Student: Which surface of the target does this nanobody cover? The target is a DUF2147 domain-containing protein from Caulobacter: METPMLALLLAVSLQAAAPLAGDWVVDLSAKPDQPYFKGMSLRLEADGRVTGSFYDSEIQAGRWKTSKGRTCASFRTTDGQGPYHTSVCQVAEGLEGQTWAEHRNFVFIWRAKPATEADRKAKWW

The starting binder, numbered sequentially along its chain, is: QVQLQESGGGLVQPGGSLRLSCTASESLSDLDSMGWYRQISGKERELVARIWRIGGYTDYSDSVKGRFTITRDNTKNTVYLQMNSLKRGDTAVYYCNAVLKRRGKVYDIWGQGTQVTVSS

Predicted starting complex, target first:
């Protein structure tokens, strides 16, 4: 009779790829003993726009693309004094990104993981 | 609410030094930046120095670059302003400021101020 193999295949349905979209915890810690986290929310629109927020700043001029097996986005935020430019890509364990604070001549590199409900209730969110 | 307590102001001769302290009621790791502003009598409050939480990046007004140094001590929840080579034009009330960004809102938190007087 059928098909322990068919039932097994259905039970091992492909996990959805972790998309760039969603809520993320960005790890901005400079030192292991001084944790610093910020929330990021990304919405990817079908026409290639990215909306949402990062570091409590509304995303401006955001664009995303899937090309050569990579899904990445670029966008601008602000600290009120000048622009921050972010490039972020989907990686196996979440997101990997870097942000260039042009007006401060400064760059930082970070990773992000999917946010949990507890994360969204954290004081730093 | 985050509260800020300044100390270290006073009277000093030109060329002298002072160190201002600002202690926060919550961990510095929870604040997005801290800084010092000053108000010279008859003028608007102006930025003196700021230290950002990310990367420890610092910024100084042109008038104090090379003379003032902002640092932080997370174990004491304290930010310091080391003021060297003080000039009469540095006489002002110095205010500590903290910026907190949460849930899409920006909060500016201010201390009560401490007087610095540079006079011979």
């Amino acid at each position: 009779m059928e098909t322990p193999m068919l039932a097994l295949l259905l039970a091992v349905s492909l996990q959805a790829a972790a998309p760039l979209a969603g809520d993320w915890v960005v790890d901005l810690s400079a030192k292991p003993d001084q944790p610093y986290f910020k929330g990021m929310s990304l919405r990817l629109e079908a026409d290639g726009r990215v909306t949402g927020s990062f570091y409590d700043s509304e995303i401006q001029a955001g664009r995303w693309k899937t090309s050569k097996g990579r899904t990445c986005a670029s966008f601008r935020t602000t600290d009120g004094q000048g622009p921050y430019h972010t490039s972020v890509c989907q990686v196996a364990e979440g997101l990997e990104g870097q942000t260039w604070a042009e007006h401060r001549n400064f760059v930082f590199i970070w990773r992000a993981k999917p946010a949990t409900e507890a994360d969204r209730k954290a004081k730093w969110w | 609410q985050v509260q800020l307590q300044e100390s270290g102001g006073g009277l000093v001769q030109p060329g002298g030094s002072l160190r201002l302290s600002c202690t926060a009621s919550e961990s510095l790791s929870d604040l997005d930046s801290m800084g010092w502003y000053r108000q010279i009598s008859g003028k608007e409050r102006e930025l003196v120095a700021r230290i950002w939480r990310i990367g420890g990046y610092t910024d100084y007004s042109d008038s104090v670059k090379g003379r003032f140094t902002i640092t932080r001590d997370n174990t004491k929840n304290t930010v310091y302003l080391q003021m060297n080579s003080l000039k009469r034009g540095d006489t002002a009330v110095y205010y500590c400021n903290a910026v907190l960004k949460r849930r899409g809102k920006v909060y500016d938190i201010w201390g009560q101020g401490t007087q610095v007087t540079v006079s011979s």

Tutor: CDR2 covers a largely nonpolar patch formed by the target's L28, Y36, F106 and F108, beside its R104. CDR1 reaches target K38 and K123, and CDR3 runs past target D56. All structures and outcomes here are computed predictions, with no binding measurements behind them. Each design is compared with the incumbent, the best so far.

Student: In the model, does R53W tighten or loosen the complex?

Tutor: Neither; the modelled complex is about as tight. In CDR2, arginine hydrogen-bonds to the backbone of target Q34 and P35 and rests against Y36. Tryptophan keeps only the Y36 contact, while CDR1 trades some polar contacts for others. The starting design stays.

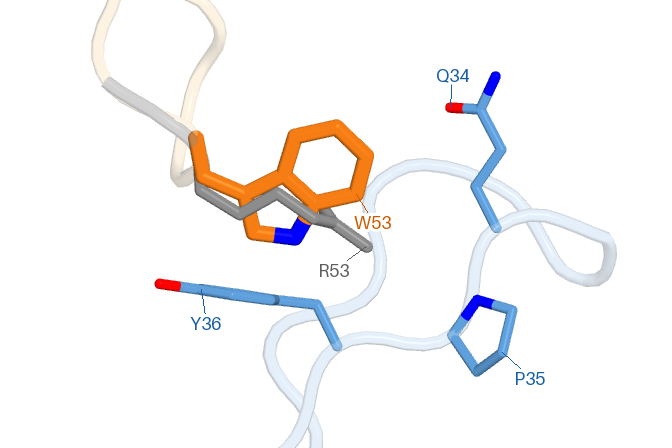
R53W beside target Q34, P35 and Y36, with the old side chain gray, the new one orange and target residues blue. Dashes in these pictures mark polar contacts in a single prediction; the description keeps to bonds found in a majority of the models.

Student: How does K101Q affect recognition of the target?

Tutor: Predicted recognition suffers, so we keep lysine. This CDR3 residue lies against target Y55 and D56, its backbone bonded to K38. Glutamine leaves the binder without a reliable placement. Positive charge may matter beside the target's acidic D56 and D79.

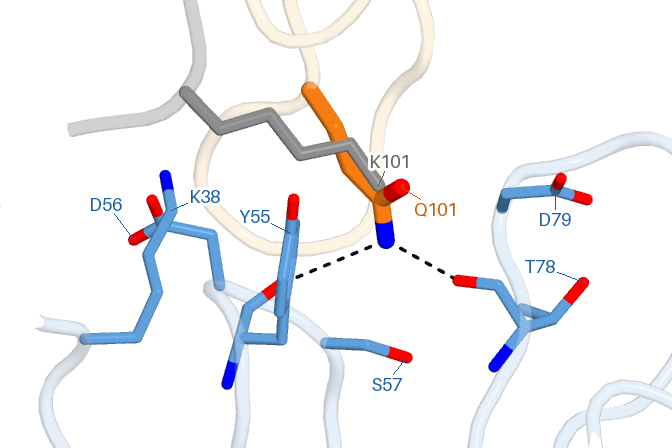
K101Q with target K38, Y55, D56 and D79.

Student: If I introduce D30I, S33Y and K105R, does binding go down?

Tutor: Yes, predicted binding drops sharply, and the set is discarded. Binder D30 loses the charge that pairs it with target K123, while S33 and K105 have no stable contacts to lose. The new complex is too uncertain to assign blame.

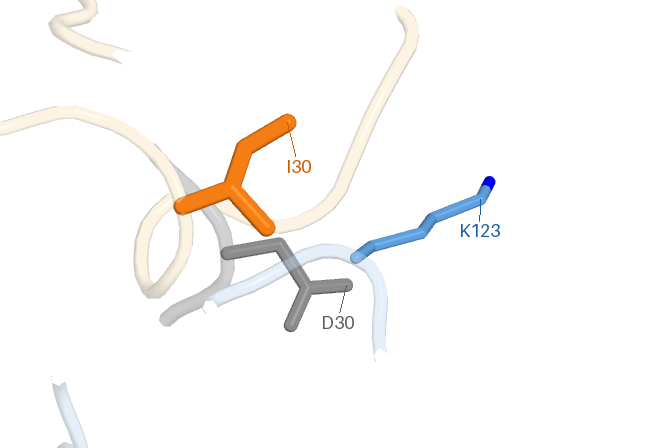
D30I with target K123.

Student: Does R102Q improve affinity?

Tutor: No, predicted affinity is steady, and the incumbent stands. Glutamine keeps this CDR3 position's hydrogen bond to the backbone of target K123, and its own backbone gains one to target D56. Arginine's charge seems dispensable.

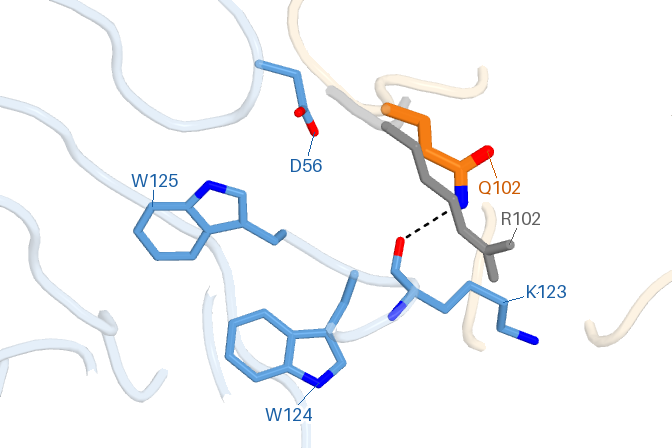
R102Q with target D56 and K123.

Student: Is Y57D bad news for binding?

Tutor: Neither good nor bad, by prediction, so tyrosine stays. In CDR2, its ring lies against target R104 and F106. Aspartate gives up F106 but forms a salt bridge with R104, plausibly an even exchange.

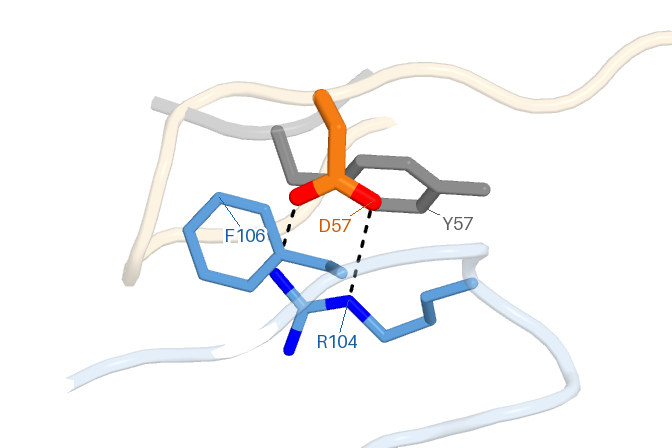
Y57D with target R104 and F106.

Student: Does R53F tighten or loosen the complex?

Tutor: It tightens the modelled complex and becomes the incumbent. Phenylalanine keeps the contact with target Y36, losing arginine's hydrogen bonds. Binder S29, L31 and R72 gain contacts along target Q34 to Y36. Tryptophan also touches Y36 without benefit, so perhaps the smaller ring lets its neighbours settle better.

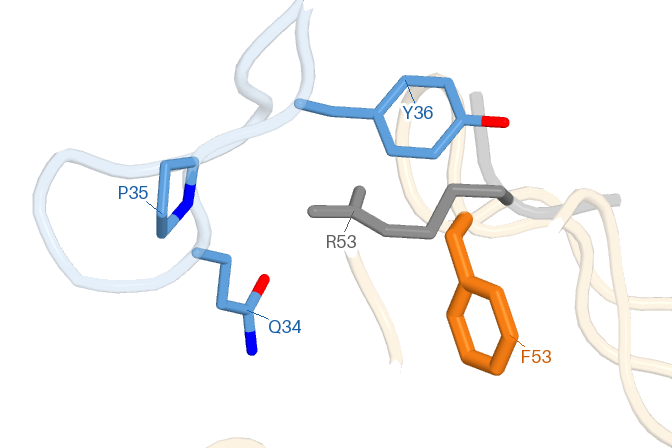
R53F with target Q34, P35 and Y36.

Student: What do D32E, I54L, K101L and G104N do to recognition?

Tutor: Predicted recognition suffers badly, and none is kept. In the incumbent, binder I54 nestles among target L28, Y36, Y55 and F108, binder K101 and G104 meet target D56, and binder D32 only grazes the surface. No dependable arrangement emerges for the mutant. Reshaping I54 or removing the K101 charge could each contribute.

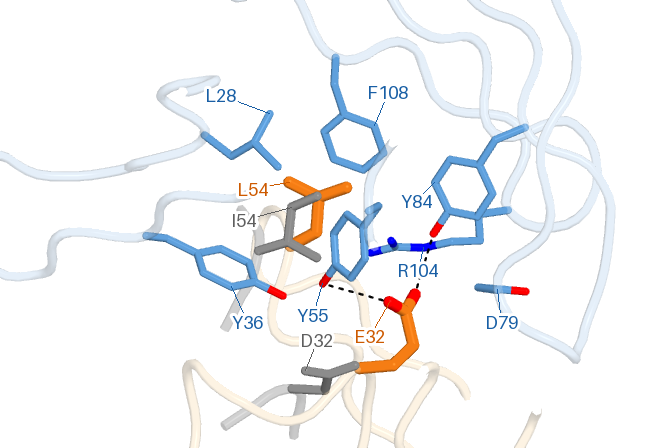
I54L and D32E with target L28, Y36, Y55 and F108.

Student: With D30N, does binding go down?

Tutor: No, predicted binding holds steady, and aspartate stays. In this incumbent it touches target K123 without a salt bridge, so there may be little to lose when asparagine merely brushes K123 and W124.

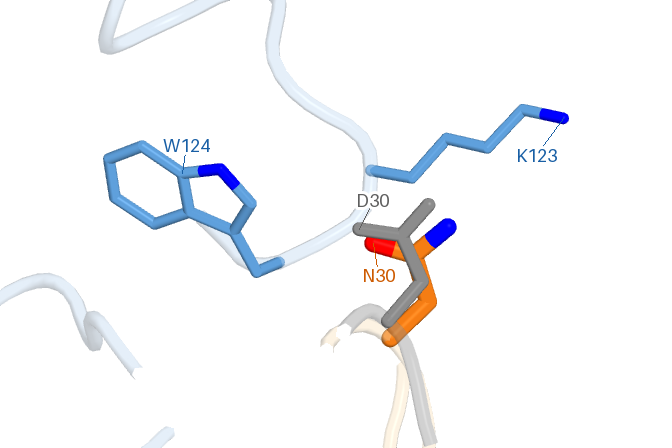
D30N with target K123 and W124.

Student: Does W52F improve affinity?

Tutor: Yes, predicted affinity improves, and we carry it forward. In CDR2, tryptophan touches target R104, whereas phenylalanine reaches F106 too. Binder G55 gains a backbone hydrogen bond with target L28, and binder D30 regains its salt bridge. A smaller side chain may let the loop sit closer.

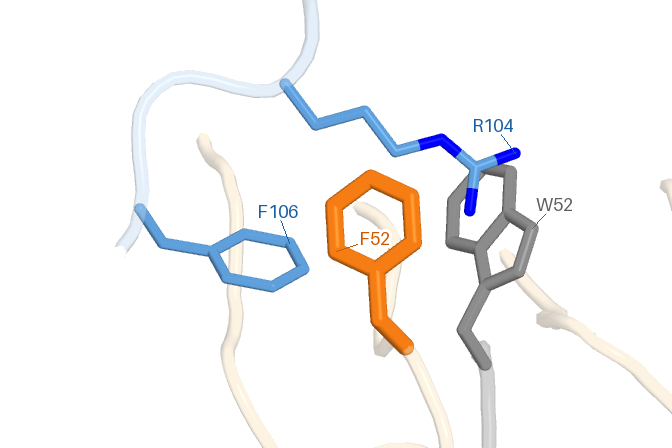
W52F with target R104 and F106.

Student: Are D30I, F52T and G55L bad news for binding?

Tutor: No, the prediction is good news, and all three enter the incumbent. Binder L55 keeps glycine's backbone bond and adds nonpolar contact with target L28 and F108. Binder T52 retains target F106 but leaves R104, and I30 lies against target K123 without a salt bridge. Filling out the nonpolar patch is a plausible gain, though no mutation is isolated.

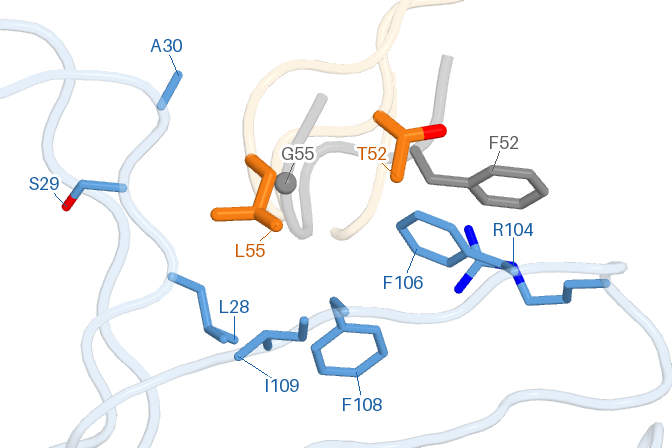
G55L and F52T with target L28, R104, F106 and F108.

Student: Do S29A, F53L, L55I and G104K tighten or loosen the complex?

Tutor: They loosen the modelled complex greatly and are dropped. Beforehand, binder S29 meets target K38 and W124, F53 meets target Y36, L55 meets target L28 and F108, and G104 bonds to target G80 through the backbone. Afterwards the binder's position is uncertain. Disturbing all three CDRs may be too much, but the culprit is unknown.

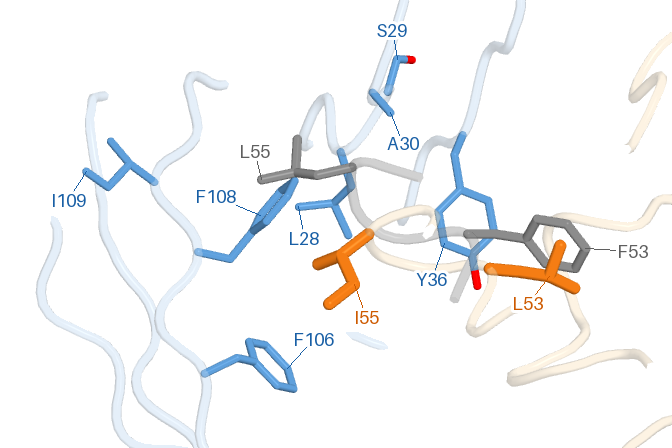
L55I and F53L with target L28, Y36 and F108.

Student: How does I30N affect recognition?

Tutor: Predicted recognition suffers, so isoleucine stays. Both residues touch target K123, but with asparagine, binder S29 loses target W124. Isoleucine may better suit the hydrocarbon stretch of the lysine. Asparagine matches aspartate earlier, so neither polar residue looks specially favored.

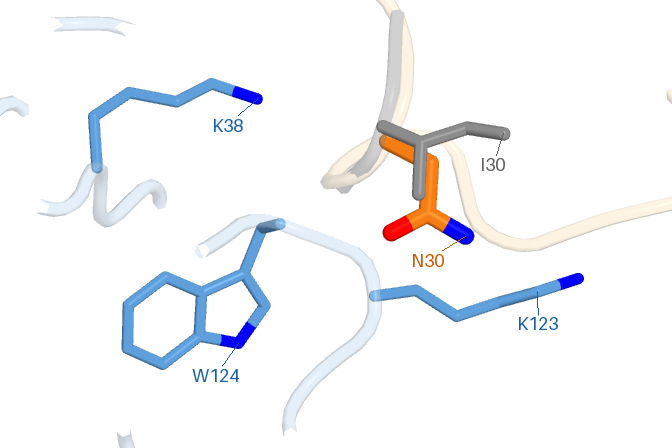
I30N with target K123 and W124.

Student: If I introduce L31G, L55F, Y57M and K101R, does binding go down?

Tutor: Yes, predicted binding falls steeply, and the incumbent stands. In it, binder L31 bonds through its backbone to target Y36, L55 and Y57 cover the nonpolar patch, and K101 now pairs with target D79. The mutant has no trustworthy placement. Glycine could slacken CDR1, or phenylalanine crowd the patch, but these are guesses.

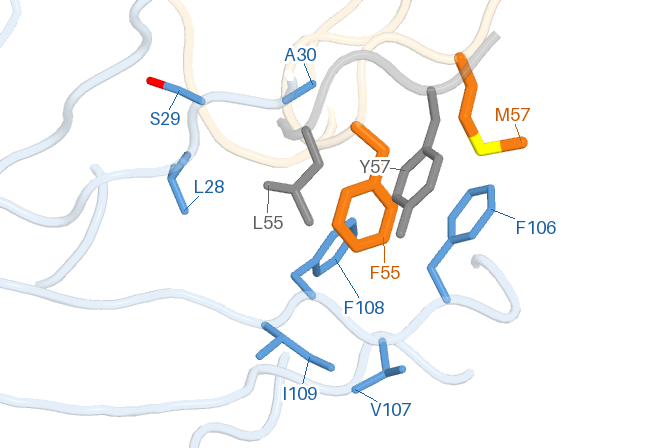
L55F and Y57M with target L28, F106 and F108.

Student: Do S29N, I54Y and Y57R improve affinity?

Tutor: No, predicted affinity drops a long way, and we keep none. Binder N29 only skims target K38 and W124, which serine engages. Binder Y54 gains a hydrogen bond to target R104 but loses Y55 and F108. Binder R57 loses target F106 and brings positive charge near R104. Any of these could hurt.

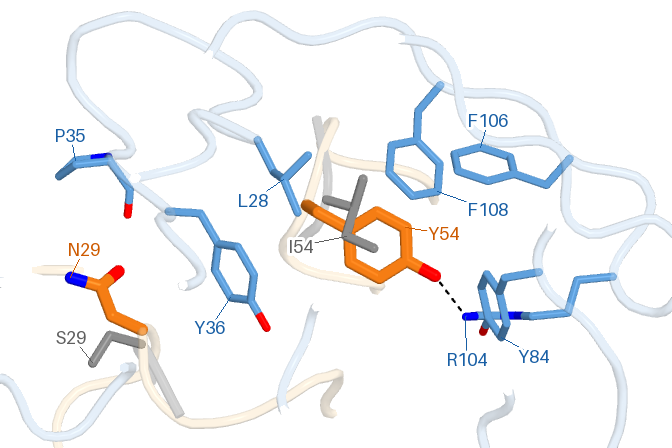
I54Y and S29N with target L28, Y36, R104 and F106.

Student: Is Y57K alone bad news?

Tutor: Yes, very bad news for predicted binding, so tyrosine stays. Lysine loses target F106 and finds no lasting partner, while binder S29, T52 and I54 also shed contacts. Aspartate is tolerated in an earlier background, so positive charge near target R104 may matter beyond the missing ring.

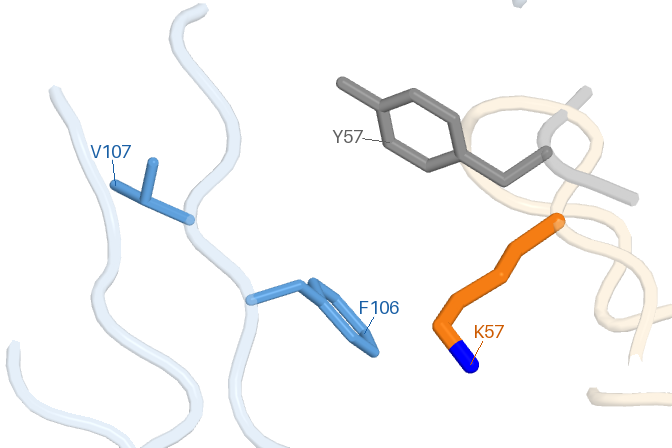
Y57K with target F106 and V107.

Student: Do D32Y, G56D, G104S and V106S tighten or loosen the complex?

Tutor: They tighten the modelled complex, giving a new incumbent. Binder Y32 trades a salt bridge with target R104 for close contact with it and target Y55, plus a hydrogen bond to Y84. Binder D56 settles against target A30. Binder S104 keeps its backbone bond to target G80 and adds bonds to target D56 and S57. Binder S106 swaps valine's contacts with target D79 and Q81 for another hydrogen bond to the D79 backbone. Small hydroxyl side chains seem suited to these polar loops, but credit belongs to the set.

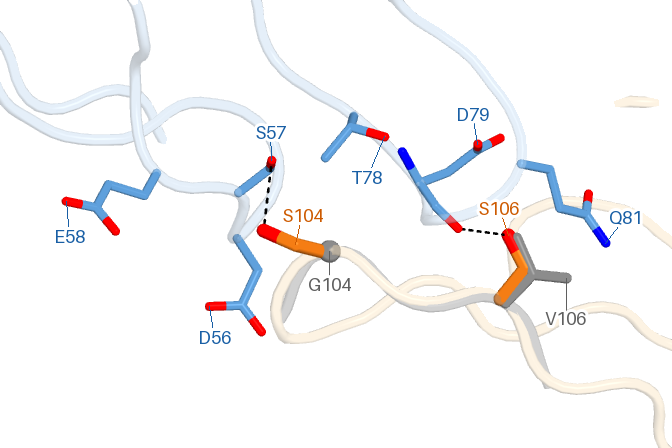
G104S and V106S with target D56, S57, D79 and Q81.

Student: How does L55M affect recognition?

Tutor: Predicted recognition looks essentially the same, so leucine stays. Methionine keeps the backbone bond and side-chain contact with target L28, exchanging target F108 for target S29. Either flexible nonpolar side chain seems adequate.

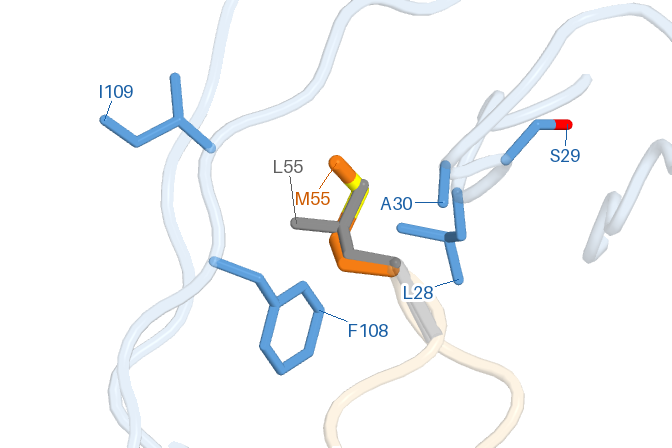
L55M with target L28, S29 and F108.

Student: Which design is best overall?

Tutor: The one carrying D30I, D32Y, W52T, R53F, G55L, G56D, G104S and V106S. It is predicted to bind far better than the start, with a confidently modelled interface: QVQLQESGGGLVQPGGSLRLSCTASESLSILYSMGWYRQISGKERELVARITFILDYTDYSDSVKGRFTITRDNTKNTVYLQMNSLKRGDTAVYYCNAVLKRRSKSYDIWGQGTQVTVSS

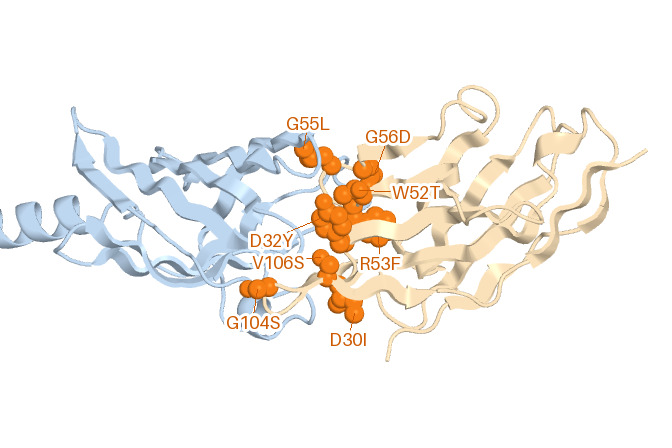
The whole final complex, with the target pale blue, the binder pale orange and side chains that differ from the start as orange spheres.

Student: What does this target want from a binder?

Tutor: The predictions favor a nonpolar CDR2 over target L28, Y36, F106 and F108: phenylalanine at binder position 53, isoleucine at 54, leucine or methionine at 55 and tyrosine at 57, with something smaller than tryptophan at 52. In CDR1 they favor isoleucine at 30 against target K123 and, less certainly, tyrosine at 32 against target Y55 and R104.

For CDR3 they favor lysine at 101, pairing with target D79, and serines at 104 and 106 for hydrogen bonds, though the serines are only tested in a group. They argue against lysine at binder position 57, glutamine at 101 and asparagine in place of isoleucine at 30. Mutations from the discarded sets remain suspect rather than individually ruled out.